Changes to a nanobody against a Nannocystis protein

The target was a putative polyhydroxyalkanoic acid system protein from Nannocystis, and the site was a largely helical surface with adjoining loops.

Target sequence: MPKINLSRNHSLEPAVIKERITTLGAKLQEKYQAKTSWADDRTLNVKGTGVEGKLVISDNKVDVNLDLGFMLTPLKGKIEETLGKELEKLTAAS

Starting nanobody: QVQLVEYGGGSVQAGGYLRLSCVASGSISSIVSMGWYRQAPGKERELVASIFSGGSTNYADSVKGRFTISRDNAKNTVYLQMNSLKPEDTAVYYCAAAYFGGVPRFYWGQGTQVTVSS

The predicted pose of the binder on its target:
Amino acid sequence: MPKINLSRNHSLEPAVIKERITTLGAKLQEKYQAKTSWADDRTLNVKGTGVEGKLVISDNKVDVNLDLGFMLTPLKGKIEETLGKELEKLTAAS
Amino acid sequence: QVQLVEYGGGSVQAGGYLRLSCVASGSISSIVSMGWYRQAPGKERELVASIFSGGSTNYADSVKGRFTISRDNAKNTVYLQMNSLKPEDTAVYYCAAAYFGGVPRFYWGQGTQVTVSS
Repeated sequence: MPKINLSRNHSLEPAVIKERITTLGAKLQEKYQAKTSWADDRTLNVKGTGVEGKLVISDNKVDVNLDLGFMLTPLKGKIEETLGKELEKLTAAS
Repeated sequence: QVQLVEYGGGSVQAGGYLRLSCVASGSISSIVSMGWYRQAPGKERELVASIFSGGSTNYADSVKGRFTISRDNAKNTVYLQMNSLKPEDTAVYYCAAAYFGGVPRFYWGQGTQVTVSS
């Protein structure tokens, strides 16, 4: 089962990074018809057909861990690239 | 934009067979894989079989040797031949497509009921 594991450093205040991760969660819901739900102030669960995992906020980084369904295997690289670019934008200081 | 329509669901006795078909229309050149999911009452939707644009296939362990996925590119149709059906195969079956036209997307059909009586 293909996996995506990404990590990006950040120096943002907790409320700022949480709001930006919430926005990313909304994009995942739109594109993959996935449900998102916060397990706590730092962990956003993602569950949809063809994708399952979480986004985890630490004081100085954000981690993304997703399992992709087999049907998305040909798209793993494209999804990983897209999420990586989104995380770069979300964690930027400005 | 992709539309998927399933055909071929119905009721059958255990040990029987059914053939599902899924016709794709719209921007089909950007589809990279197609497949079948199923959802039984009270259970999570699960992948049953998939076929990639290069022709390779994948099956859930519970259906290997009994189900066969195939594709007719001239008709933009994917088939699921279901043999040796069991009551636990009872579910709504959904056609699905993975699509990349610049952004990855996932498309669903409306679903077709398969009921296997003991």

Numbering runs sequentially along each chain, without an antibody scheme. All structures and effects on binding described here were computed, and none was measured in an experiment.

On the target, hydrophobic F70, M71, L72, P74 and L75 were accompanied by K78, the stretch from E30 to Q33, and a loop at T49. The starting nanobody surrounded target M71 with framework and CDR residues, laid CDR2 against target F70, and extended CDR3 to target K31 and Y32. Each round modified the parent sequence, the best design up to that point.

1. V103->L + P104->M changed neighbouring CDR3 residues: the valine had rested on target K31, the proline on target Y32 and I79. The pair was predicted to strengthen binding and was kept. Binder L103 stayed on target K31, while M104 packed against target Y32 and L72 and formed a backbone-to-backbone hydrogen bond with K31. Binder S50 lost contact with target M71. Replacing proline frees a backbone NH, which may explain the new bond, although neither change was tested alone.

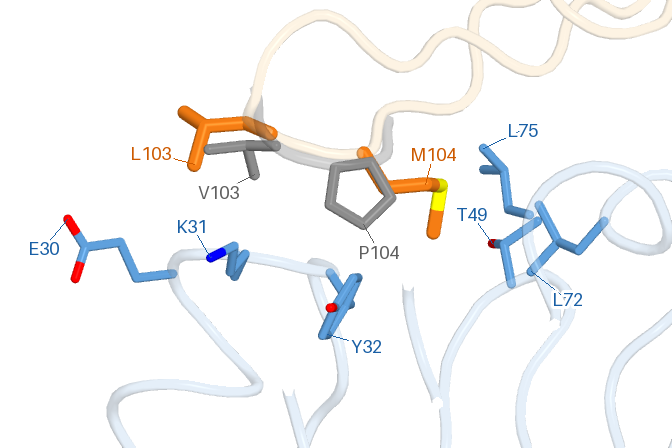
V103->L + P104->M near target K31, Y32 and L72, with the old binder laid onto the new pose, old side chains in gray, new ones in orange and target residues in blue. Only one of the repeated predictions is pictured each time, with dashes for its possible hydrogen bonds; a bond that most other predictions lack is treated as absent in the text.

2. In V32->I + R105->D, the CDR1 valine had touched target P74 and L75, and the CDR3 arginine had hydrogen-bonded to the backbone of target E30 while lying against Q33. Predicted affinity decreased sharply, and the parent sequence stood. The nanobody could not be placed reliably, leaving no contacts to interpret. An acid near target E30 could be unfavorable, but the isoleucine may also have contributed.

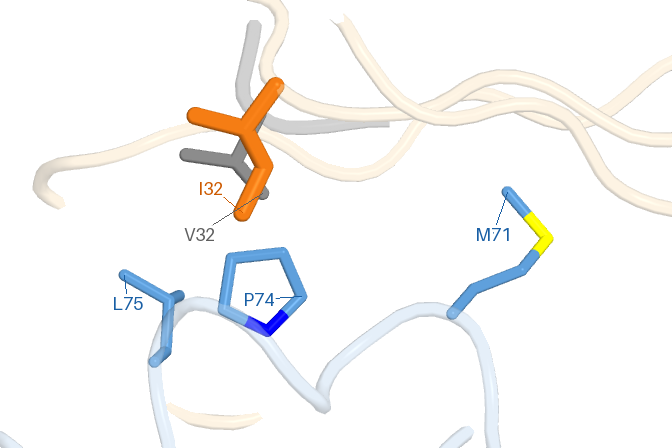
V32->I with target M71, P74 and L75.

3. F106->W enlarged a CDR3 ring that sat against target T49, M71 and L72. This was predicted to improve binding and was carried forward. The tryptophan retained that packing and hydrogen-bonded to the backbone of target T49, while its own backbone bonded to target Q33. An indole offers both a broad nonpolar face and an NH donor, which probably suits this boundary between hydrophobic side chains and loop backbone. Binder S50 also regained contact with target M71.

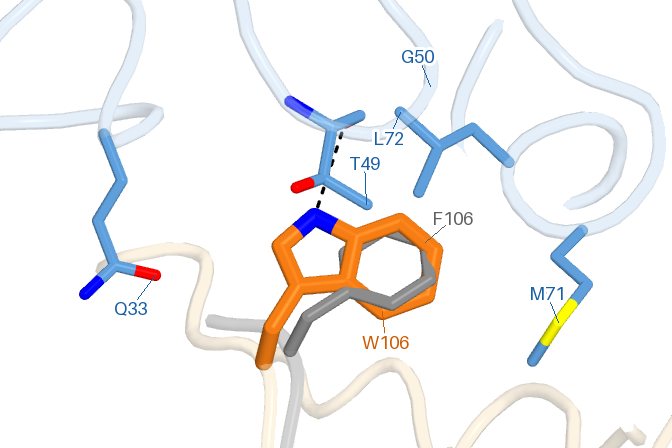
F106->W with target Q33, T49, M71 and L72.

4. F52->L replaced a CDR2 ring lying on target F70, T73 and P74. Predicted affinity increased, and leucine entered the parent sequence. It kept those partners and added target M71, although binder Y37 lost its own contact with that methionine. The smaller, branched side chain may fit this uneven surface better than a flat ring.

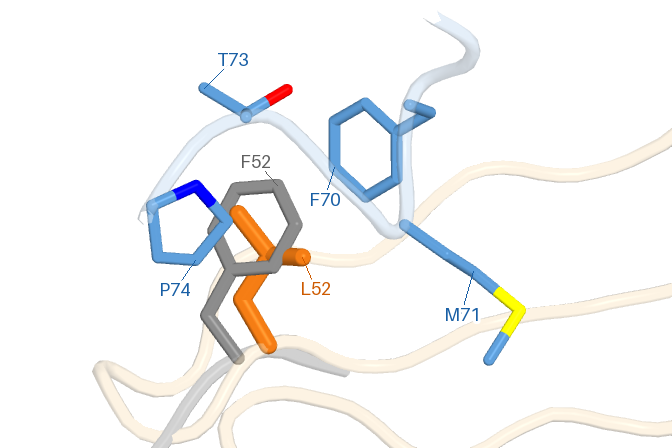
F52->L beside target F70, M71, T73 and P74.

5. R105->F exchanged the arginine that engaged the target's E30 backbone and Q33 for an aromatic residue. The change was predicted to weaken binding greatly and was dropped. Phenylalanine only grazed target Q33, and its side chain cannot donate a hydrogen bond to E30. The arginine's reach and polar tip therefore seemed to matter.

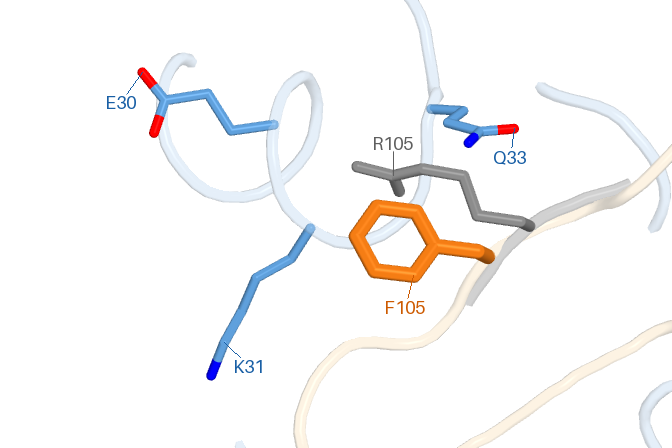
R105->F with target E30, K31 and Q33.

6. S56->F + M104->H altered a CDR2 serine that just brushed target F70, along with the methionine that bonded to target K31 and packed against Y32, L72 and L75. Together they were predicted to impair binding severely, and neither was kept. No dependable model of the complex emerged. A polar histidine on a hydrophobic patch and crowding by the new phenylalanine are both possible causes.

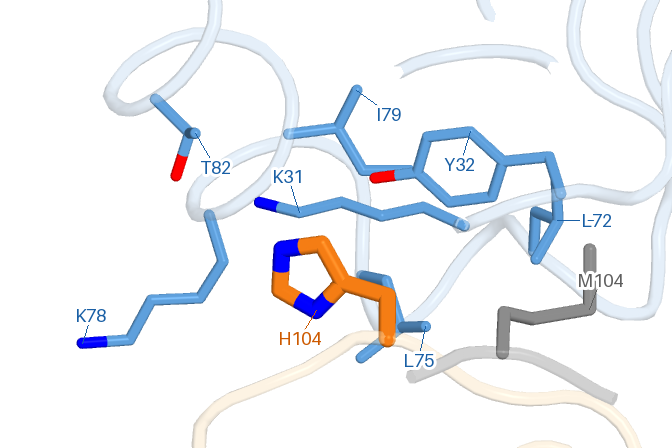
M104->H among target K31, Y32, L72 and L75.

7. S33->G removed a CDR1 side chain at a position that touched target M71 and hydrogen-bonded to its backbone. Predicted affinity decreased, so serine stayed. Glycine lost the bond and hardly reached the methionine. Binder L47 also lost target M71, and binder M104 lost target L75, suggesting that the small hydroxyl helped seat the wider interface.

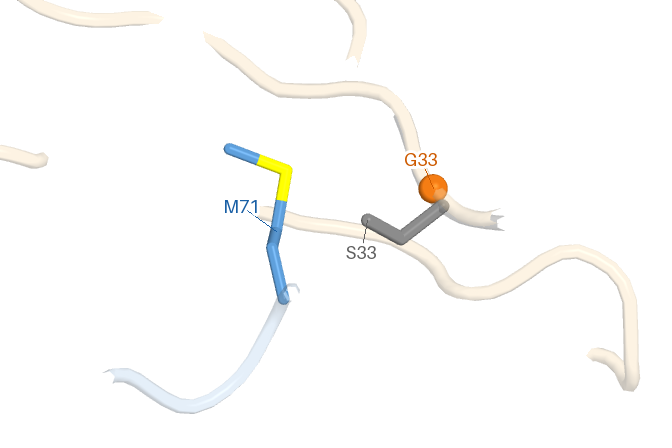
S33->G next to target M71.

8. L52->Q put an amide where leucine had contacted target F70, M71, T73 and P74. It was predicted to weaken binding and was set aside. Glutamine gained a hydrogen bond to the backbone of target F70 and still touched F70 and P74, but gave up M71 and T73. The bond apparently did not repay the lost packing and the cost of taking an amide out of water.

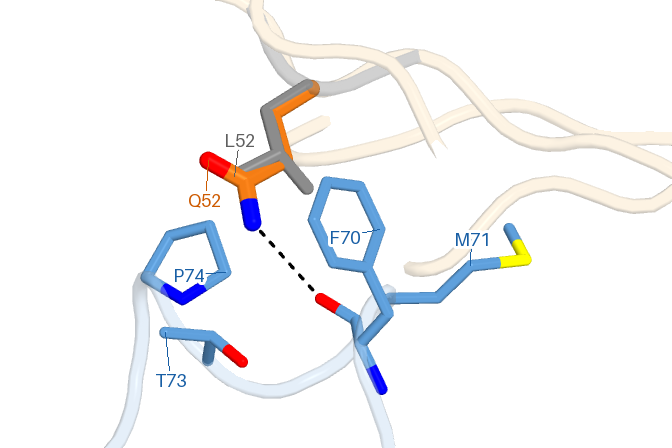
L52->Q with target F70, M71, T73 and P74.

9. A98->V + F100->Y changed a CDR3 alanine in marginal contact with target M71 and L72, and a phenylalanine resting on target L75 and K78. The combination was predicted to improve binding and became the parent sequence. Valine now packed against target M71 and L72, while tyrosine kept the old ring's partners. Filling a small gap with valine is a plausible explanation, though a contribution from the tyrosine cannot be excluded.

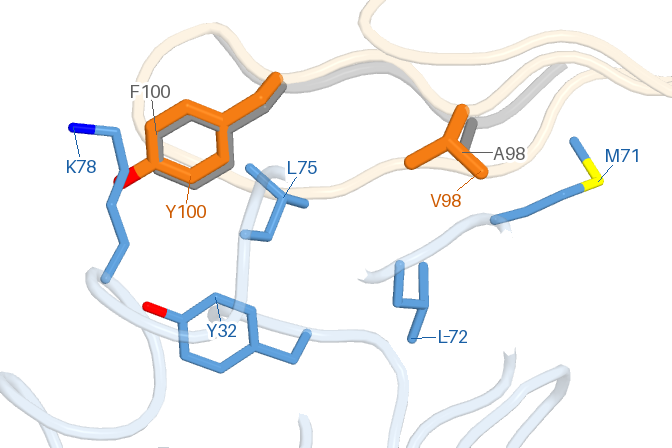
A98->V + F100->Y with target M71, L72, L75 and K78.

10. M104->V shortened the residue that spanned target Y32, L72 and L75 and shared a backbone hydrogen bond with K31. Predicted affinity decreased, and methionine was retained. Valine preserved the bond and the contacts with target Y32 and L75, but no longer met L72, probably because it was too short.

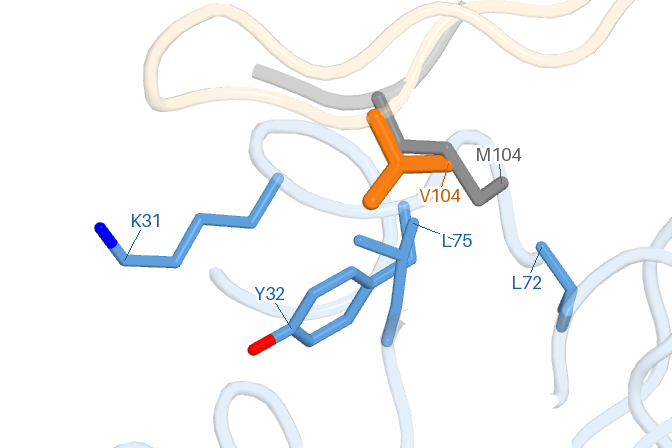
M104->V with target K31, Y32, L72 and L75.

11. M104->F placed a ring at the same position, where methionine met target K31, Y32, L72 and L75. This was predicted to impair binding greatly, leaving the parent sequence as it was. Phenylalanine packed against target Y32, L72 and L75, but the backbone bond to K31 disappeared. Its rigid bulk may have displaced the main chain, whereas flexible methionine could satisfy both packing and bonding.

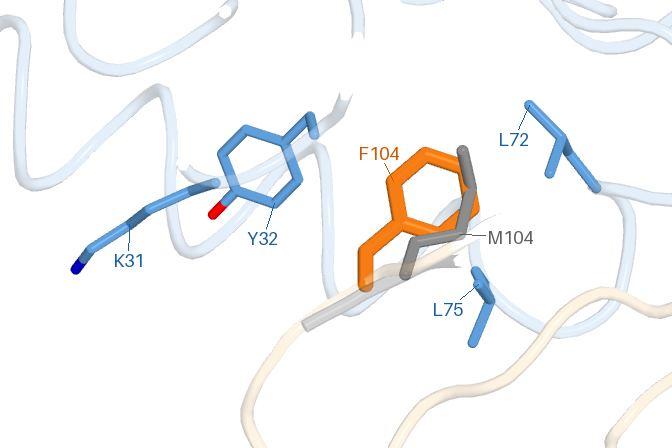
M104->F with target K31, Y32, L72 and L75.

12. L52->M + Y100->V replaced the leucine on target F70, M71, T73 and P74 and the tyrosine on target L75 and K78. A large decrease in predicted affinity followed, and both were discarded. Methionine held only target T73 and P74, and the new valine only L75. Binder V32 also lost target L75. Thinner packing in both CDR2 and CDR3 probably explains the result, but their shares cannot be separated.

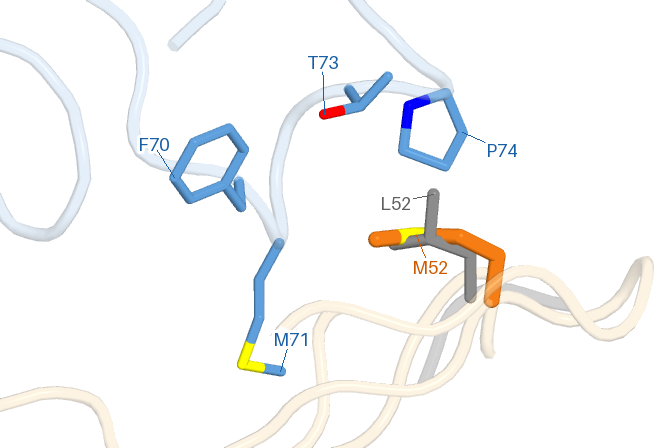
L52->M beside target F70, M71, T73 and P74.

13. S50->I enlarged a CDR2 serine that touched target M71. The change was predicted to weaken binding and was not adopted. Isoleucine reached both target F70 and M71, but binder L52 lost those same residues and binder L47 lost M71. The added bulk seems to have gained its contacts by displacing well-placed neighbours.

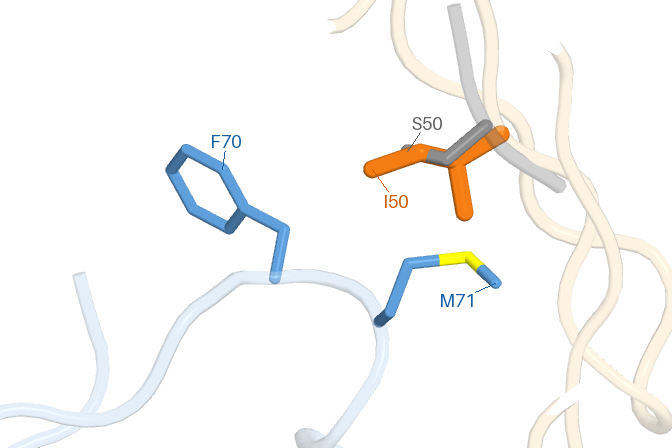
S50->I with target F70 and M71.

14. Y100->E introduced an acid where the ring had lain against target L75 and K78. Predicted affinity decreased, so tyrosine remained. Glutamate still touched both residues and even formed a salt bridge with target K78. Exposed ion pairs often contribute little, and an aromatic face may better cover the leucine and the lysine's aliphatic stem.

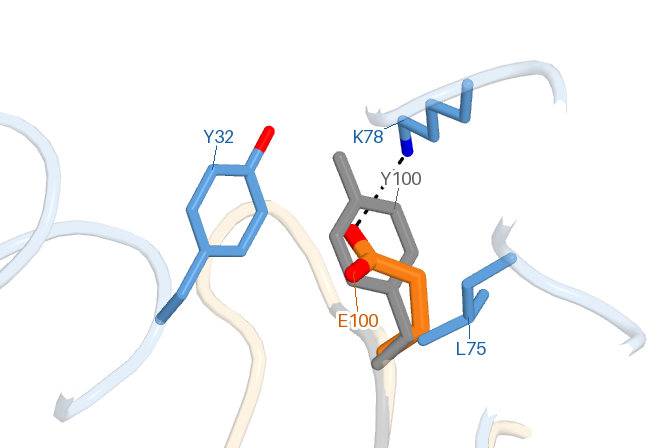
Y100->E near target Y32, L75 and K78.

15. G102->N + R105->H changed a CDR3 glycine with no persistent target contact and the arginine that met the target's E30 backbone and Q33. The pair was predicted to impair binding and was left behind. Asparagine likewise found no lasting partner. Histidine packed against target Q33 and hydrogen-bonded to it, but lacked the bond to E30. That loss may be responsible, although replacing glycine could also have strained the loop.

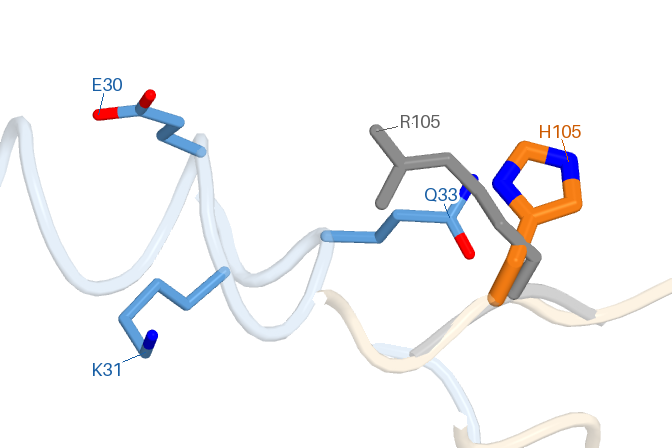
R105->H with target E30, K31 and Q33.

16. N58->D added a negative charge to a CDR2 residue resting on target F70. Predicted affinity was essentially unchanged, and the parent sequence kept asparagine. Aspartate made the same contact, suggesting that their shared shape mattered more here than charge.

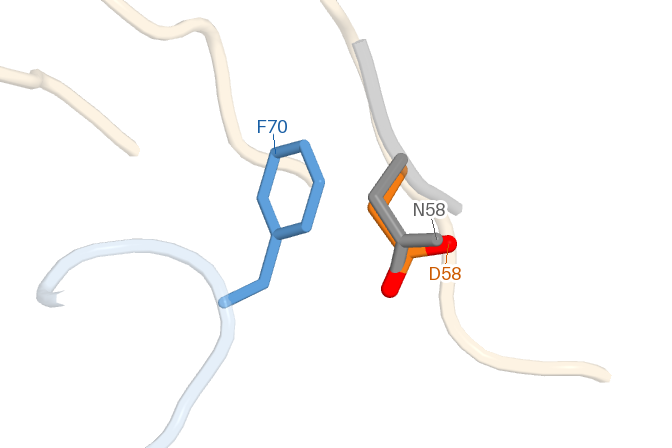
N58->D next to target F70.

17. G35->S added a side chain to a CDR1 glycine that only skimmed target M71. It was predicted to weaken binding markedly and was rejected. The nanobody shifted, leaving the serine in faint contact with target P74. Binder S33 lost its bond and packing with target M71 and met L75 instead, binder V32 left target P74, and binder Y37 gained packing and a hydrogen bond with target F70. There was probably no room for even serine in the earlier arrangement.

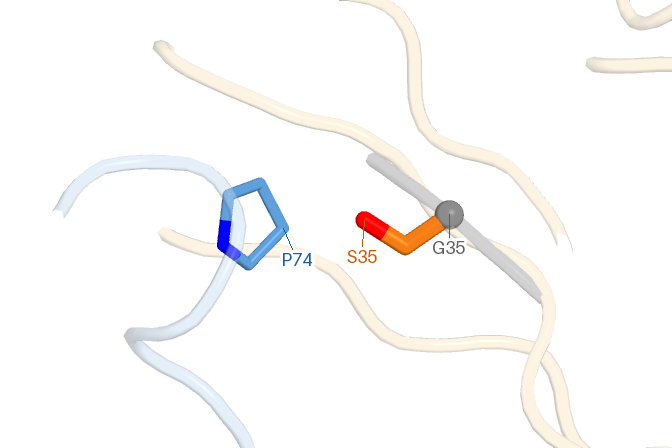
G35->S with target P74, the old binder laid onto the new pose.

The best design was the one from round 9, carrying F52->L + A98->V + F100->Y + V103->L + P104->M + F106->W. Its predicted binding was far stronger than that of the starting nanobody, and its interface was modelled with confidence.

Final nanobody: QVQLVEYGGGSVQAGGYLRLSCVASGSISSIVSMGWYRQAPGKERELVASILSGGSTNYADSVKGRFTISRDNAKNTVYLQMNSLKPEDTAVYYCAAVYYGGLMRWYWGQGTQVTVSS

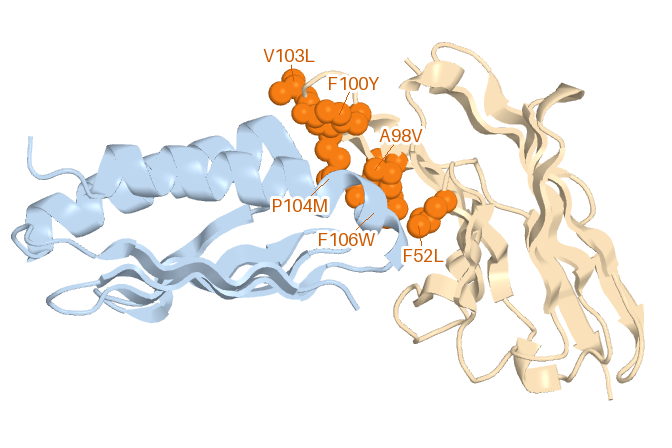
The whole final complex, with the target pale blue, the binder pale orange and side chains that differ from the start as orange spheres.

For this target, the predictions favor a close hydrophobic fit around its F70, M71, L72, P74 and L75, secured by hydrogen bonds to its backbone. In the binder, that means leucine at 52, tryptophan at 106, and a long, flexible methionine at 104 that preserves the backbone bond to target K31. They also favor serine at 33 and arginine at 105, for their bonds to target M71 and E30 respectively, and an aromatic residue at 100. Binder V98 and L103 belong to the favored design, though neither was assessed alone, and position 58 accepts asparagine or aspartate. The predictions argue against added bulk at binder positions 35 and 50, a short or aromatic side chain at 104, and trading nonpolar surface at 52 or 100 for a hydrogen bond or salt bridge.